User: An exposed tryptophan sits beside the active-site cysteines of bacterial thioredoxin. What suits an antibody Fv that covers it?

Target: MASQDVLILDAKTFDLEITKKGGGPLLVDFWAEWCGPCRIMGPIVDKVAARFKGTARVGKVDVDENQALAARYAVVSIPTLLLFKDGQVVEHLVGTTTEENLVRLIEQHNS

Starting Fv: VH: QVQLQQSGGGLVQPGGSMKIFCAASGFFEFFTSFDWVRQSPEKGLEWVAEIILFVDDYETYYAESVKGRFTITRDDSKSRMSLQMNSLRAEDTGIYYCSGIGISGLYWGQGTTVTVSS VL: DIQLTQTPLSLPVSLGDQASISCRSSQSLVDSDGNSLLHWYLQKPGQSPKLLIYKASKRFSGVPDRFSGSGSGTDFTLKISSVEAEDLGVYFCSQTLDGTTFGGGTKLEIK

Co-folded model of the target and the binder:
Amino acid sequence: MASQDVLILDAKTFDLEITKKGGGPLLVDFWAEWCGPCRIMGPIVDKVAARFKGTARVGKVDVDENQALAARYAVVSIPTLLLFKDGQVVEHLVGTTTEENLVRLIEQHNS
Amino acid sequence: QVQLQQSGGGLVQPGGSMKIFCAASGFFEFFTSFDWVRQSPEKGLEWVAEIILFVDDYETYYAESVKGRFTITRDDSKSRMSLQMNSLRAEDTGIYYCSGIGISGLYWGQGTTVTVSS
Amino acid sequence: DIQLTQTPLSLPVSLGDQASISCRSSQSLVDSDGNSLLHWYLQKPGQSPKLLIYKASKRFSGVPDRFSGSGSGTDFTLKISSVEAEDLGVYFCSQTLDGTTFGGGTKLEIK
Repeated sequence: MASQDVLILDAKTFDLEITKKGGGPLLVDFWAEWCGPCRIMGPIVDKVAARFKGTARVGKVDVDENQALAARYAVVSIPTLLLFKDGQVVEHLVGTTTEENLVRLIEQHNS
Repeated sequence: QVQLQQSGGGLVQPGGSMKIFCAASGFFEFFTSFDWVRQSPEKGLEWVAEIILFVDDYETYYAESVKGRFTITRDDSKSRMSLQMNSLRAEDTGIYYCSGIGISGLYWGQGTTVTVSS
Repeated sequence: DIQLTQTPLSLPVSLGDQASISCRSSQSLVDSDGNSLLHWYLQKPGQSPKLLIYKASKRFSGVPDRFSGSGSGTDFTLKISSVEAEDLGVYFCSQTLDGTTFGGGTKLEIK
């Protein structure tokens, strides 16, 4: 069951989110449906989205449908998680990670 | 263009050991996971092992039939992944394929034959 | 372990025929998001398996539209609307809901 707290992003909706003022950090999961390790991250990303509802945003970008967006941020591996603050990449994680690590990183940039 | 290249394999006696390799020309560092899958006439396709990039390290997973005997390893400095197979049994005989997850899809090696026979 | 049973074991065809291959799972393959984690591979003679269909019905990139997958839960079908010579080989279903297992294969061959 996909979380309702996770934004499904394409190039247009990503640009809208990255330019929002006062929105807090934005965590973006670059993924594909055929990617096994990406499925490990799905539930973790859902939990992070629920935990930070109202203080940080979480989104997913399907790289098969958004190749130019992935290229813009030099995403060459999946899963890749990018954390944005004030329109800038502040964290870059390749591969899988834990809910605890993502919470820590978001809290470091949530001021 | 990314291609997985396998090497190693051959004939080994029961109880012996062997190491097989999987390399990616040009783009090894971009793979976040690798798997080994083997194929035999008796059992068809069987998943064997997986290594996944996790929190700046690697996590490994094994089929019950090989746990404790096989070790999957990823060596970024040599741009290759390997499977160390110890205490080999006749039922380990088969064609071993590596596969990997890249940005644009699933990639497979050409297969390496391992024969365990006295 | 989840067991997958394929029928038929061998499917002789003439070029241009329709072909239909069945895969039955010992238990439901539906994940928490409602996806059936059943995938189809083709192994041509002397080659490694190649992904055709993922999540029961989704064609992988570059797969011709004559291939279609259907089914949900425990019963799945792969159809080829008009068999071409490059379609000959062994077809496997695979599940990734709980570990990874494969069906026994269906050989598509010329009559």

Reply: The structures, and every gain, loss or tie, are computational estimates rather than measurements. Numbering runs sequentially along each chain. HC and LC mark the antibody's heavy and light chains, and unmarked residues are the target's. Both chains meet that tryptophan, Trp34, while HC loops also cover Val75 to Ile78 and Val94 to Thr98. Each round is compared with the working design, the best so far.

User: True or false: HC G102L, in CDR-H3, weakens binding.

Reply: False; predicted binding tightens, and this becomes the working design. Leucine only grazes the target, but HC Ile101 and HC Ile103 now pack against Ile78, and the latter forms a backbone hydrogen bond with Val76. Replacing flexible glycine probably steadies the loop.

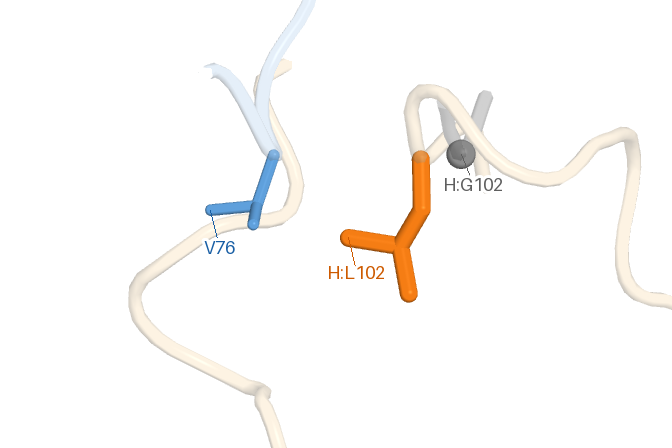
HC G102L near Val76, with the old side chain gray, the new orange and target residues blue. These views use one predicted model apiece and draw its polar contacts as dashes; a bond that most other predictions lack is treated as absent in the text.

User: Verdict on HC T32L, in CDR-H1?

Reply: Strongly detrimental, as modelled. Threonine hydrogen-bonds to the Ile78 backbone and lies against Gly95. Leucine gives up both, though it reaches Ser77, Pro79 and Val94. It is probably too bulky this close to the target's backbone.

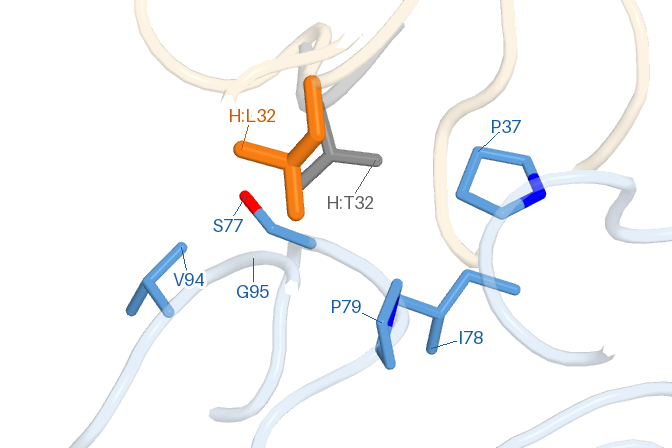
HC T32L among Ser77, Ile78, Pro79, Val94 and Gly95.

User: Does HC F54L/V55Q improve the fit of CDR-H2?

Reply: No, predicted binding is unchanged, so the pair is dropped. Leucine keeps Thr96 and Thr97 but loses the ring's contact with Thr98. Glutamine adds hydrogen bonds to Thr97 and Thr98, so the effects may cancel.

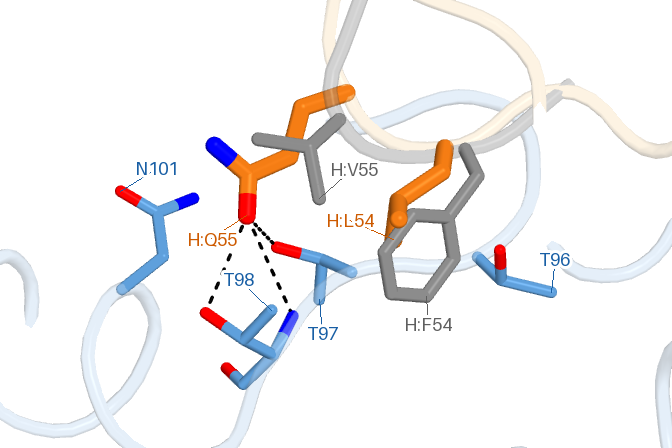
HC F54L/V55Q beside Thr96, Thr97, Thr98 and Asn101.

User: Is HC S33N/L102I a gain or a loss?

Reply: A wash in the predictions, and not kept. In CDR-H1, asparagine rests on Pro37, which serine only brushed. Isoleucine touches as lightly as leucine did, while HC Leu106 slips off Trp34.

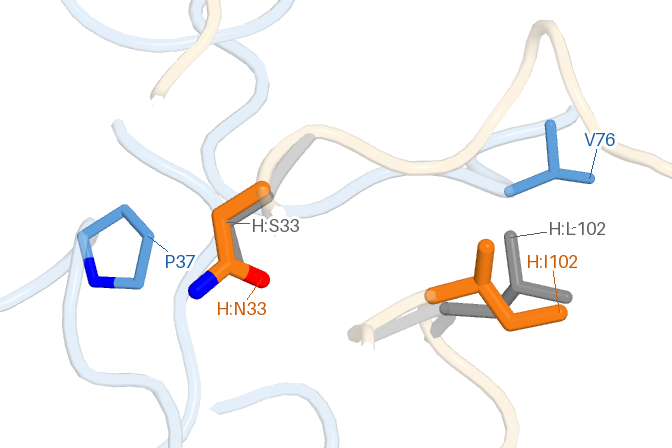
HC S33N/L102I near Pro37 and Val76.

User: True or false: HC L53I/V55N binds less tightly than the working design.

Reply: False; it is predicted to bind more tightly, and both edits stay. Isoleucine preserves leucine's packing on Val94 and Gly95, and both positions keep their backbone bonds to Thr96. Asparagine trades valine's packing on Thr97 for a hydrogen bond, suiting that hydroxyl-bearing residue. HC Thr32 also gains Pro79. Neither edit can be credited alone.

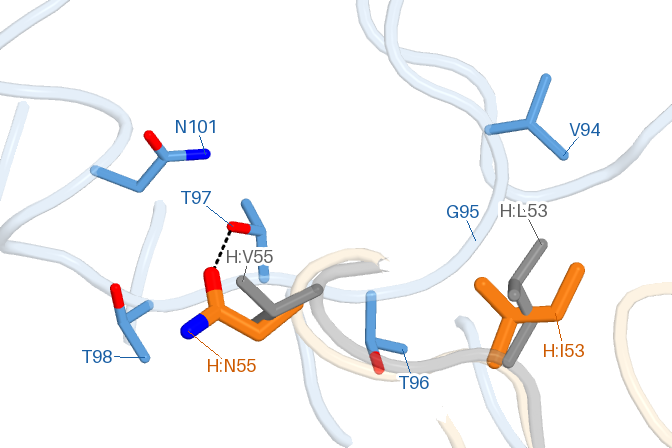
HC L53I/V55N along Val94 to Thr98.

User: Verdict on HC L102M with LC D33Q?

Reply: Computed as neutral, so both are set aside. Methionine skims the same residues as leucine. In CDR-L1, glutamine loses aspartate's hold on Met1, and some HC packing on Ile78, Pro79 and Gly95 fades. The flexible N-terminus may offer little anchorage.

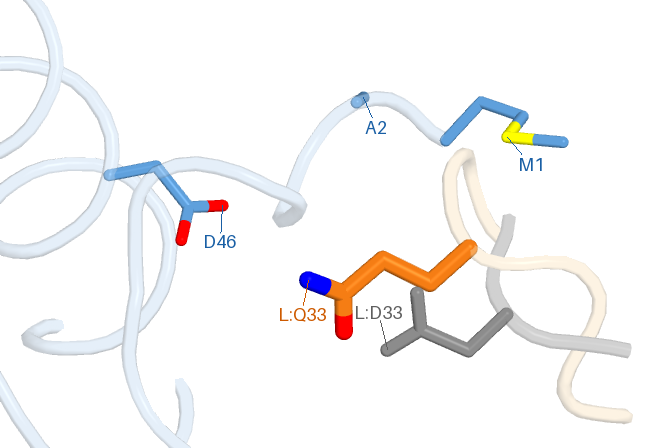
LC D33Q with Met1, Ala2 and Asp46.

User: Does HC F30V/F31P, in CDR-H1, improve complementarity?

Reply: No, modelled binding worsens. Valine loses phenylalanine's packing on Val76 and its backbone hydrogen bond to Ser77. HC position 31 has no lasting contact either way, but proline could reshape the loop, so either edit may be responsible.

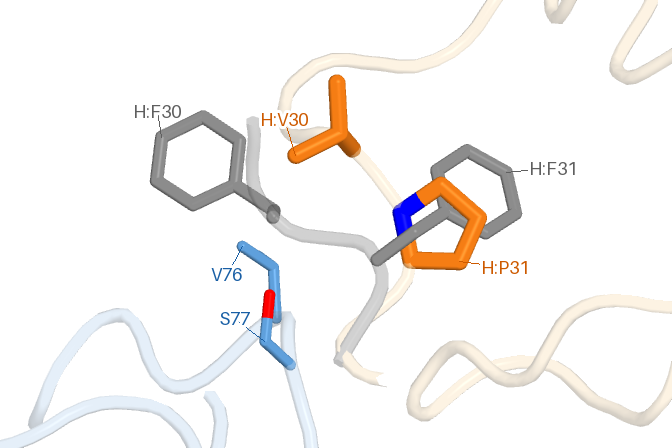
HC F30V/F31P near Val76 and Ser77.

User: Gain or loss for LC Y54S/F60L?

Reply: Neither, by prediction, and the working design stands. Framework LC Tyr54 lies against Glu33 and Trp34 and hydrogen-bonds to Asp64, whereas serine merely brushes Glu33. In CDR-L2, leucine retains phenylalanine's Trp34 contact. These rings appear replaceable.

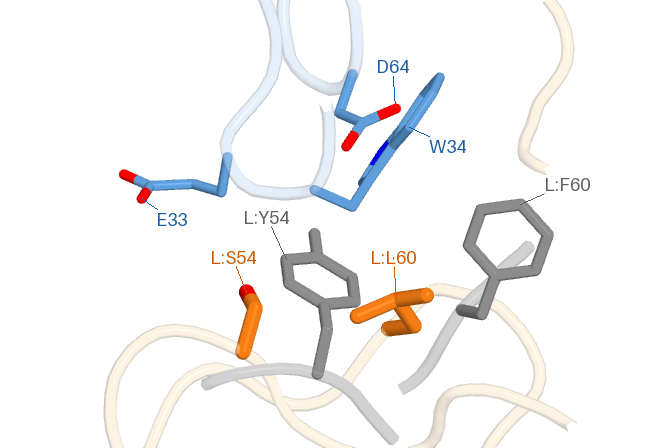
LC Y54S/F60L beside Glu33, Trp34 and Asp64.

User: True or false: HC T32V/I101T weakens binding.

Reply: False; predicted binding is roughly equal, and neither is adopted. Valine loses the hydrogen bond to Ile78 but keeps threonine's packing and adds Pro37. In CDR-H3, threonine meets Trp34 and Ile78 as isoleucine did. Valine and threonine are similar in shape, suggesting that leucine's trouble at HC position 32 is size.

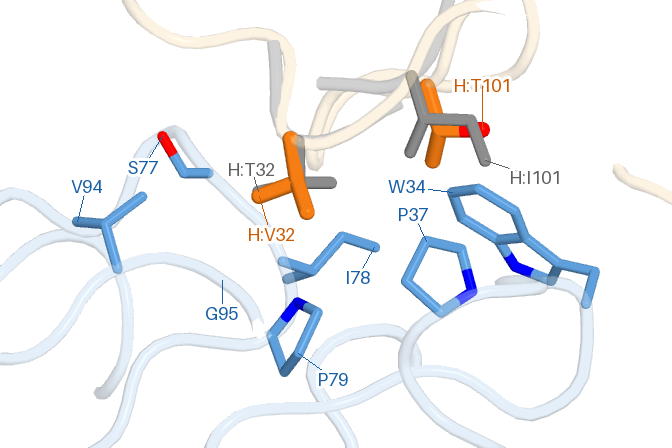
HC T32V/I101T among Trp34, Pro37, Ile78, Pro79 and Gly95.

User: Verdict on HC I103V, in CDR-H3?

Reply: Neutral in the model, so isoleucine stays. The shorter valine loses Val75 but still meets Val63, Val76 and Ile78, with the backbone bond intact. This hydrophobic patch seems to accept either.

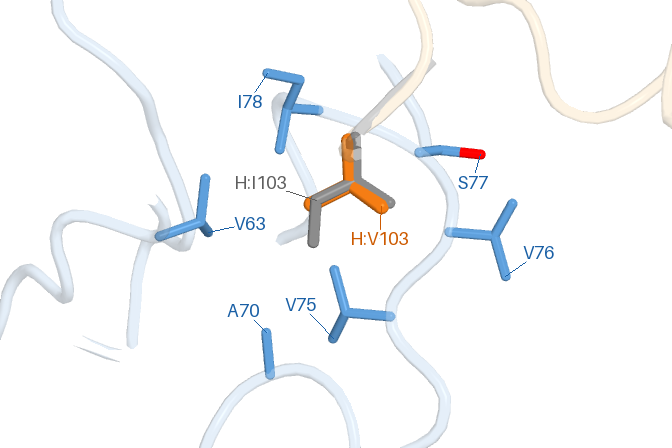
HC I103V against Val63, Val75, Val76 and Ile78.

User: Does HC I101L with LC L37A improve the interface?

Reply: No, expected binding is unchanged, and both are left behind. Leucine stays on Trp34 but trades Ile78 for Cys35 and Pro37, another largely nonpolar surface. In CDR-L1, alanine loses a faint touch on Arg39. The salt bridge from LC Lys55 to Glu33 also disappears.

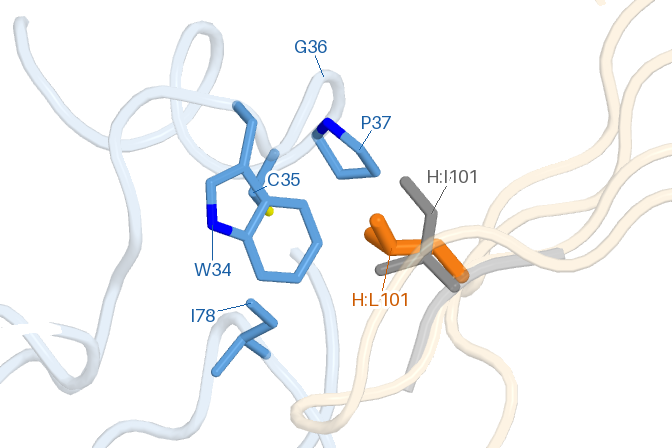
HC I101L among Trp34, Cys35, Pro37 and Ile78.

User: Is HC F30L with LC Y54R a gain or a loss?

Reply: A predicted loss. Leucine keeps phenylalanine's contacts with Val76 and Ser77. Arginine stays on Trp34, leaves Glu33 and forms a salt bridge with Asp64. These contacts don't explain the decline, and neither edit is isolated.

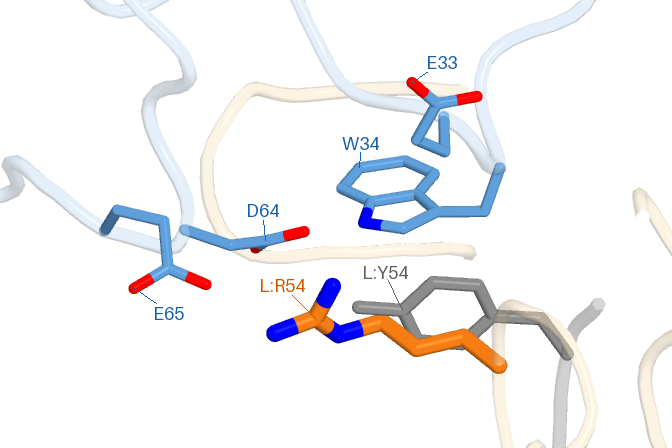
LC Y54R near Glu33, Trp34, Asp64 and Glu65.

User: True or false: HC L102G/G105Y, in CDR-H3, binds less tightly.

Reply: True, far less tightly in the predictions. With glycine back, HC Ile101 leaves Ile78 and HC Ile103 leaves Val63. Tyrosine only grazes Trp34, like the glycine it replaces. A looser loop would fit the first round, though tyrosine's bulk may contribute.

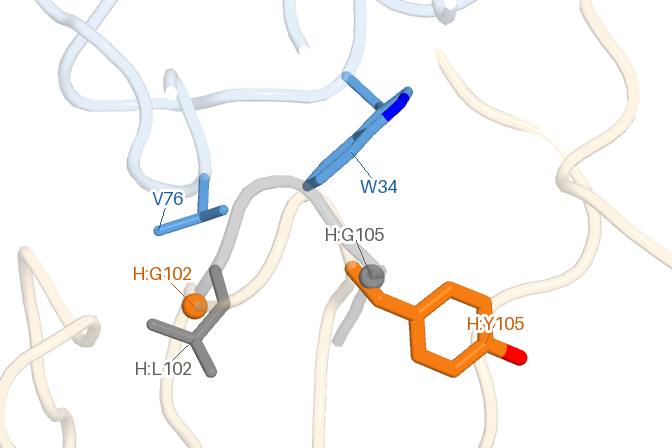
HC L102G/G105Y near Trp34 and Val76.

User: Verdict on HC L102F?

Reply: Detrimental, as computed. The ring gains no firm contact, HC Ile101 shifts from Ile78 to Pro37, and HC Thr32 loses Pro79. Since isoleucine and methionine are tolerated here in paired edits, the loop may prefer a medium aliphatic side chain.

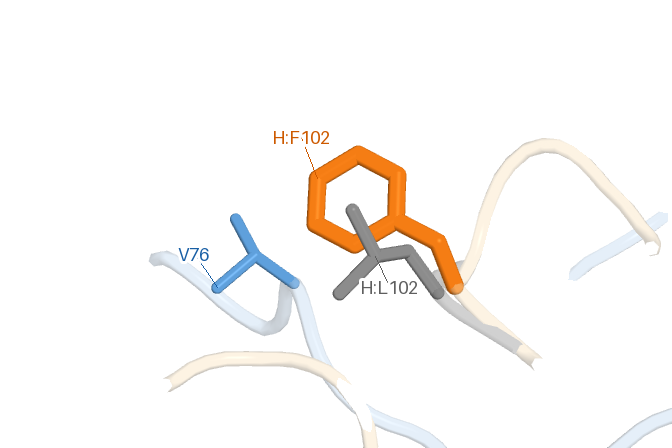
HC L102F near Val76.

User: Does LC K58N, in CDR-L2, improve complementarity?

Reply: No, modelled binding holds level, and lysine stays. Asparagine loses both the packing and the salt bridge with Glu33. That pairing may be worth little because water competes for surface charges.

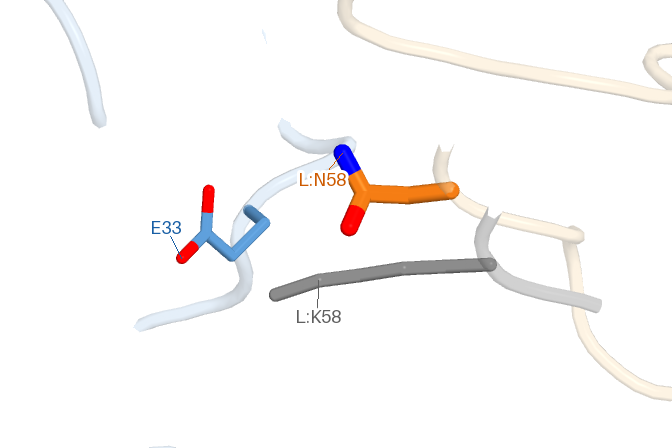
LC K58N near Glu33.

User: Gain or loss for LC D33R/Y54H?

Reply: A predicted tie, so nothing carries forward. Arginine bonds to Met1 through its backbone but approaches the like-charged Lys60. Histidine keeps Trp34 while giving up Glu33 and Asp64. Both positions again seem permissive.

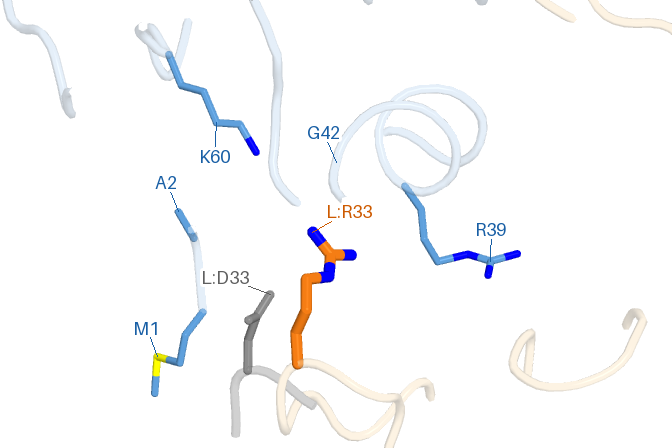
LC D33R with Met1, Arg39 and Lys60.

User: True or false: HC L106I with LC T96D weakens binding.

Reply: False; predicted binding improves, and both join the working design. In CDR-H3, isoleucine packs on Trp34 as leucine did. In CDR-L3, threonine hardly reached Arg39, whereas aspartate makes a salt bridge and a backbone hydrogen bond with it. Charge pairing is a plausible cause, though the edits are not separated.

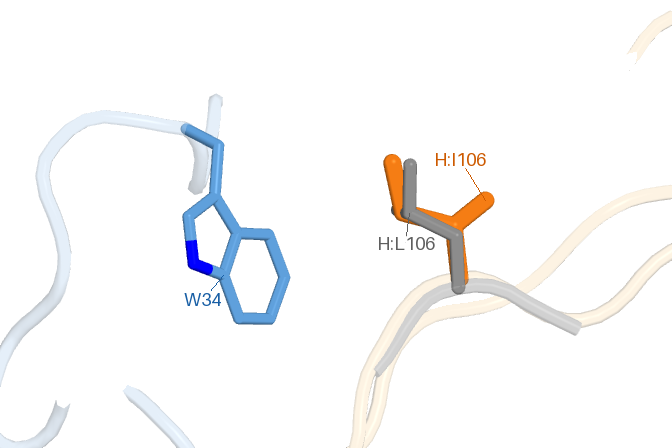
HC L106I beside Trp34.

User: Which design is best overall?

Reply: The one carrying HC L53I/V55N/G102L/L106I and LC T96D. It is predicted to bind far better than the start, with a confidently modelled interface.

Final Fv: VH: QVQLQQSGGGLVQPGGSMKIFCAASGFFEFFTSFDWVRQSPEKGLEWVAEIIIFNDDYETYYAESVKGRFTITRDDSKSRMSLQMNSLRAEDTGIYYCSGILISGIYWGQGTTVTVSS VL: DIQLTQTPLSLPVSLGDQASISCRSSQSLVDSDGNSLLHWYLQKPGQSPKLLIYKASKRFSGVPDRFSGSGSGTDFTLKISSVEAEDLGVYFCSQDLDGTTFGGGTKLEIK

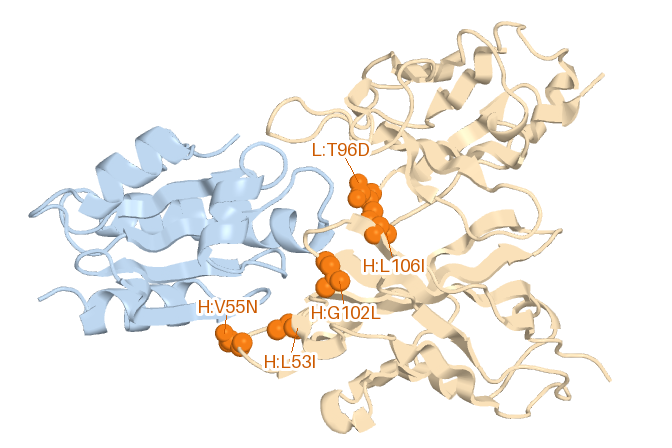
The final complex, with the target pale blue, the binder pale orange and changed side chains as orange spheres.

User: What does this target want from a binder?

Reply: The predictions favor hydrophobic cover and hydrogen bonds to exposed backbone. HC Ile101, HC Ile106, LC Tyr54 and LC Phe60 surround Trp34, though smaller residues can serve at several of these positions. Val76 and Ile78 suit isoleucine or valine at HC 103, apparently supported by leucine or a similar residue at HC 102. HC Phe30 covers Val76, and HC 32 needs something compact, such as threonine or valine.

Along Val94 to Thr98, the favored arrangement is hydrophobic HC Ile53 and HC Phe54 followed by polar HC Asn55, with backbone bonds to Thr96. Aspartate at LC 96 complements Arg39, while individual contacts with Met1 and Glu33 look dispensable.

The predictions argue against leucine at HC 32 and glycine or phenylalanine at HC 102. They also disfavor HC F30V/F31P, HC F30L with LC Y54R, and HC L102G/G105Y, although the cost within each pair remains unassigned.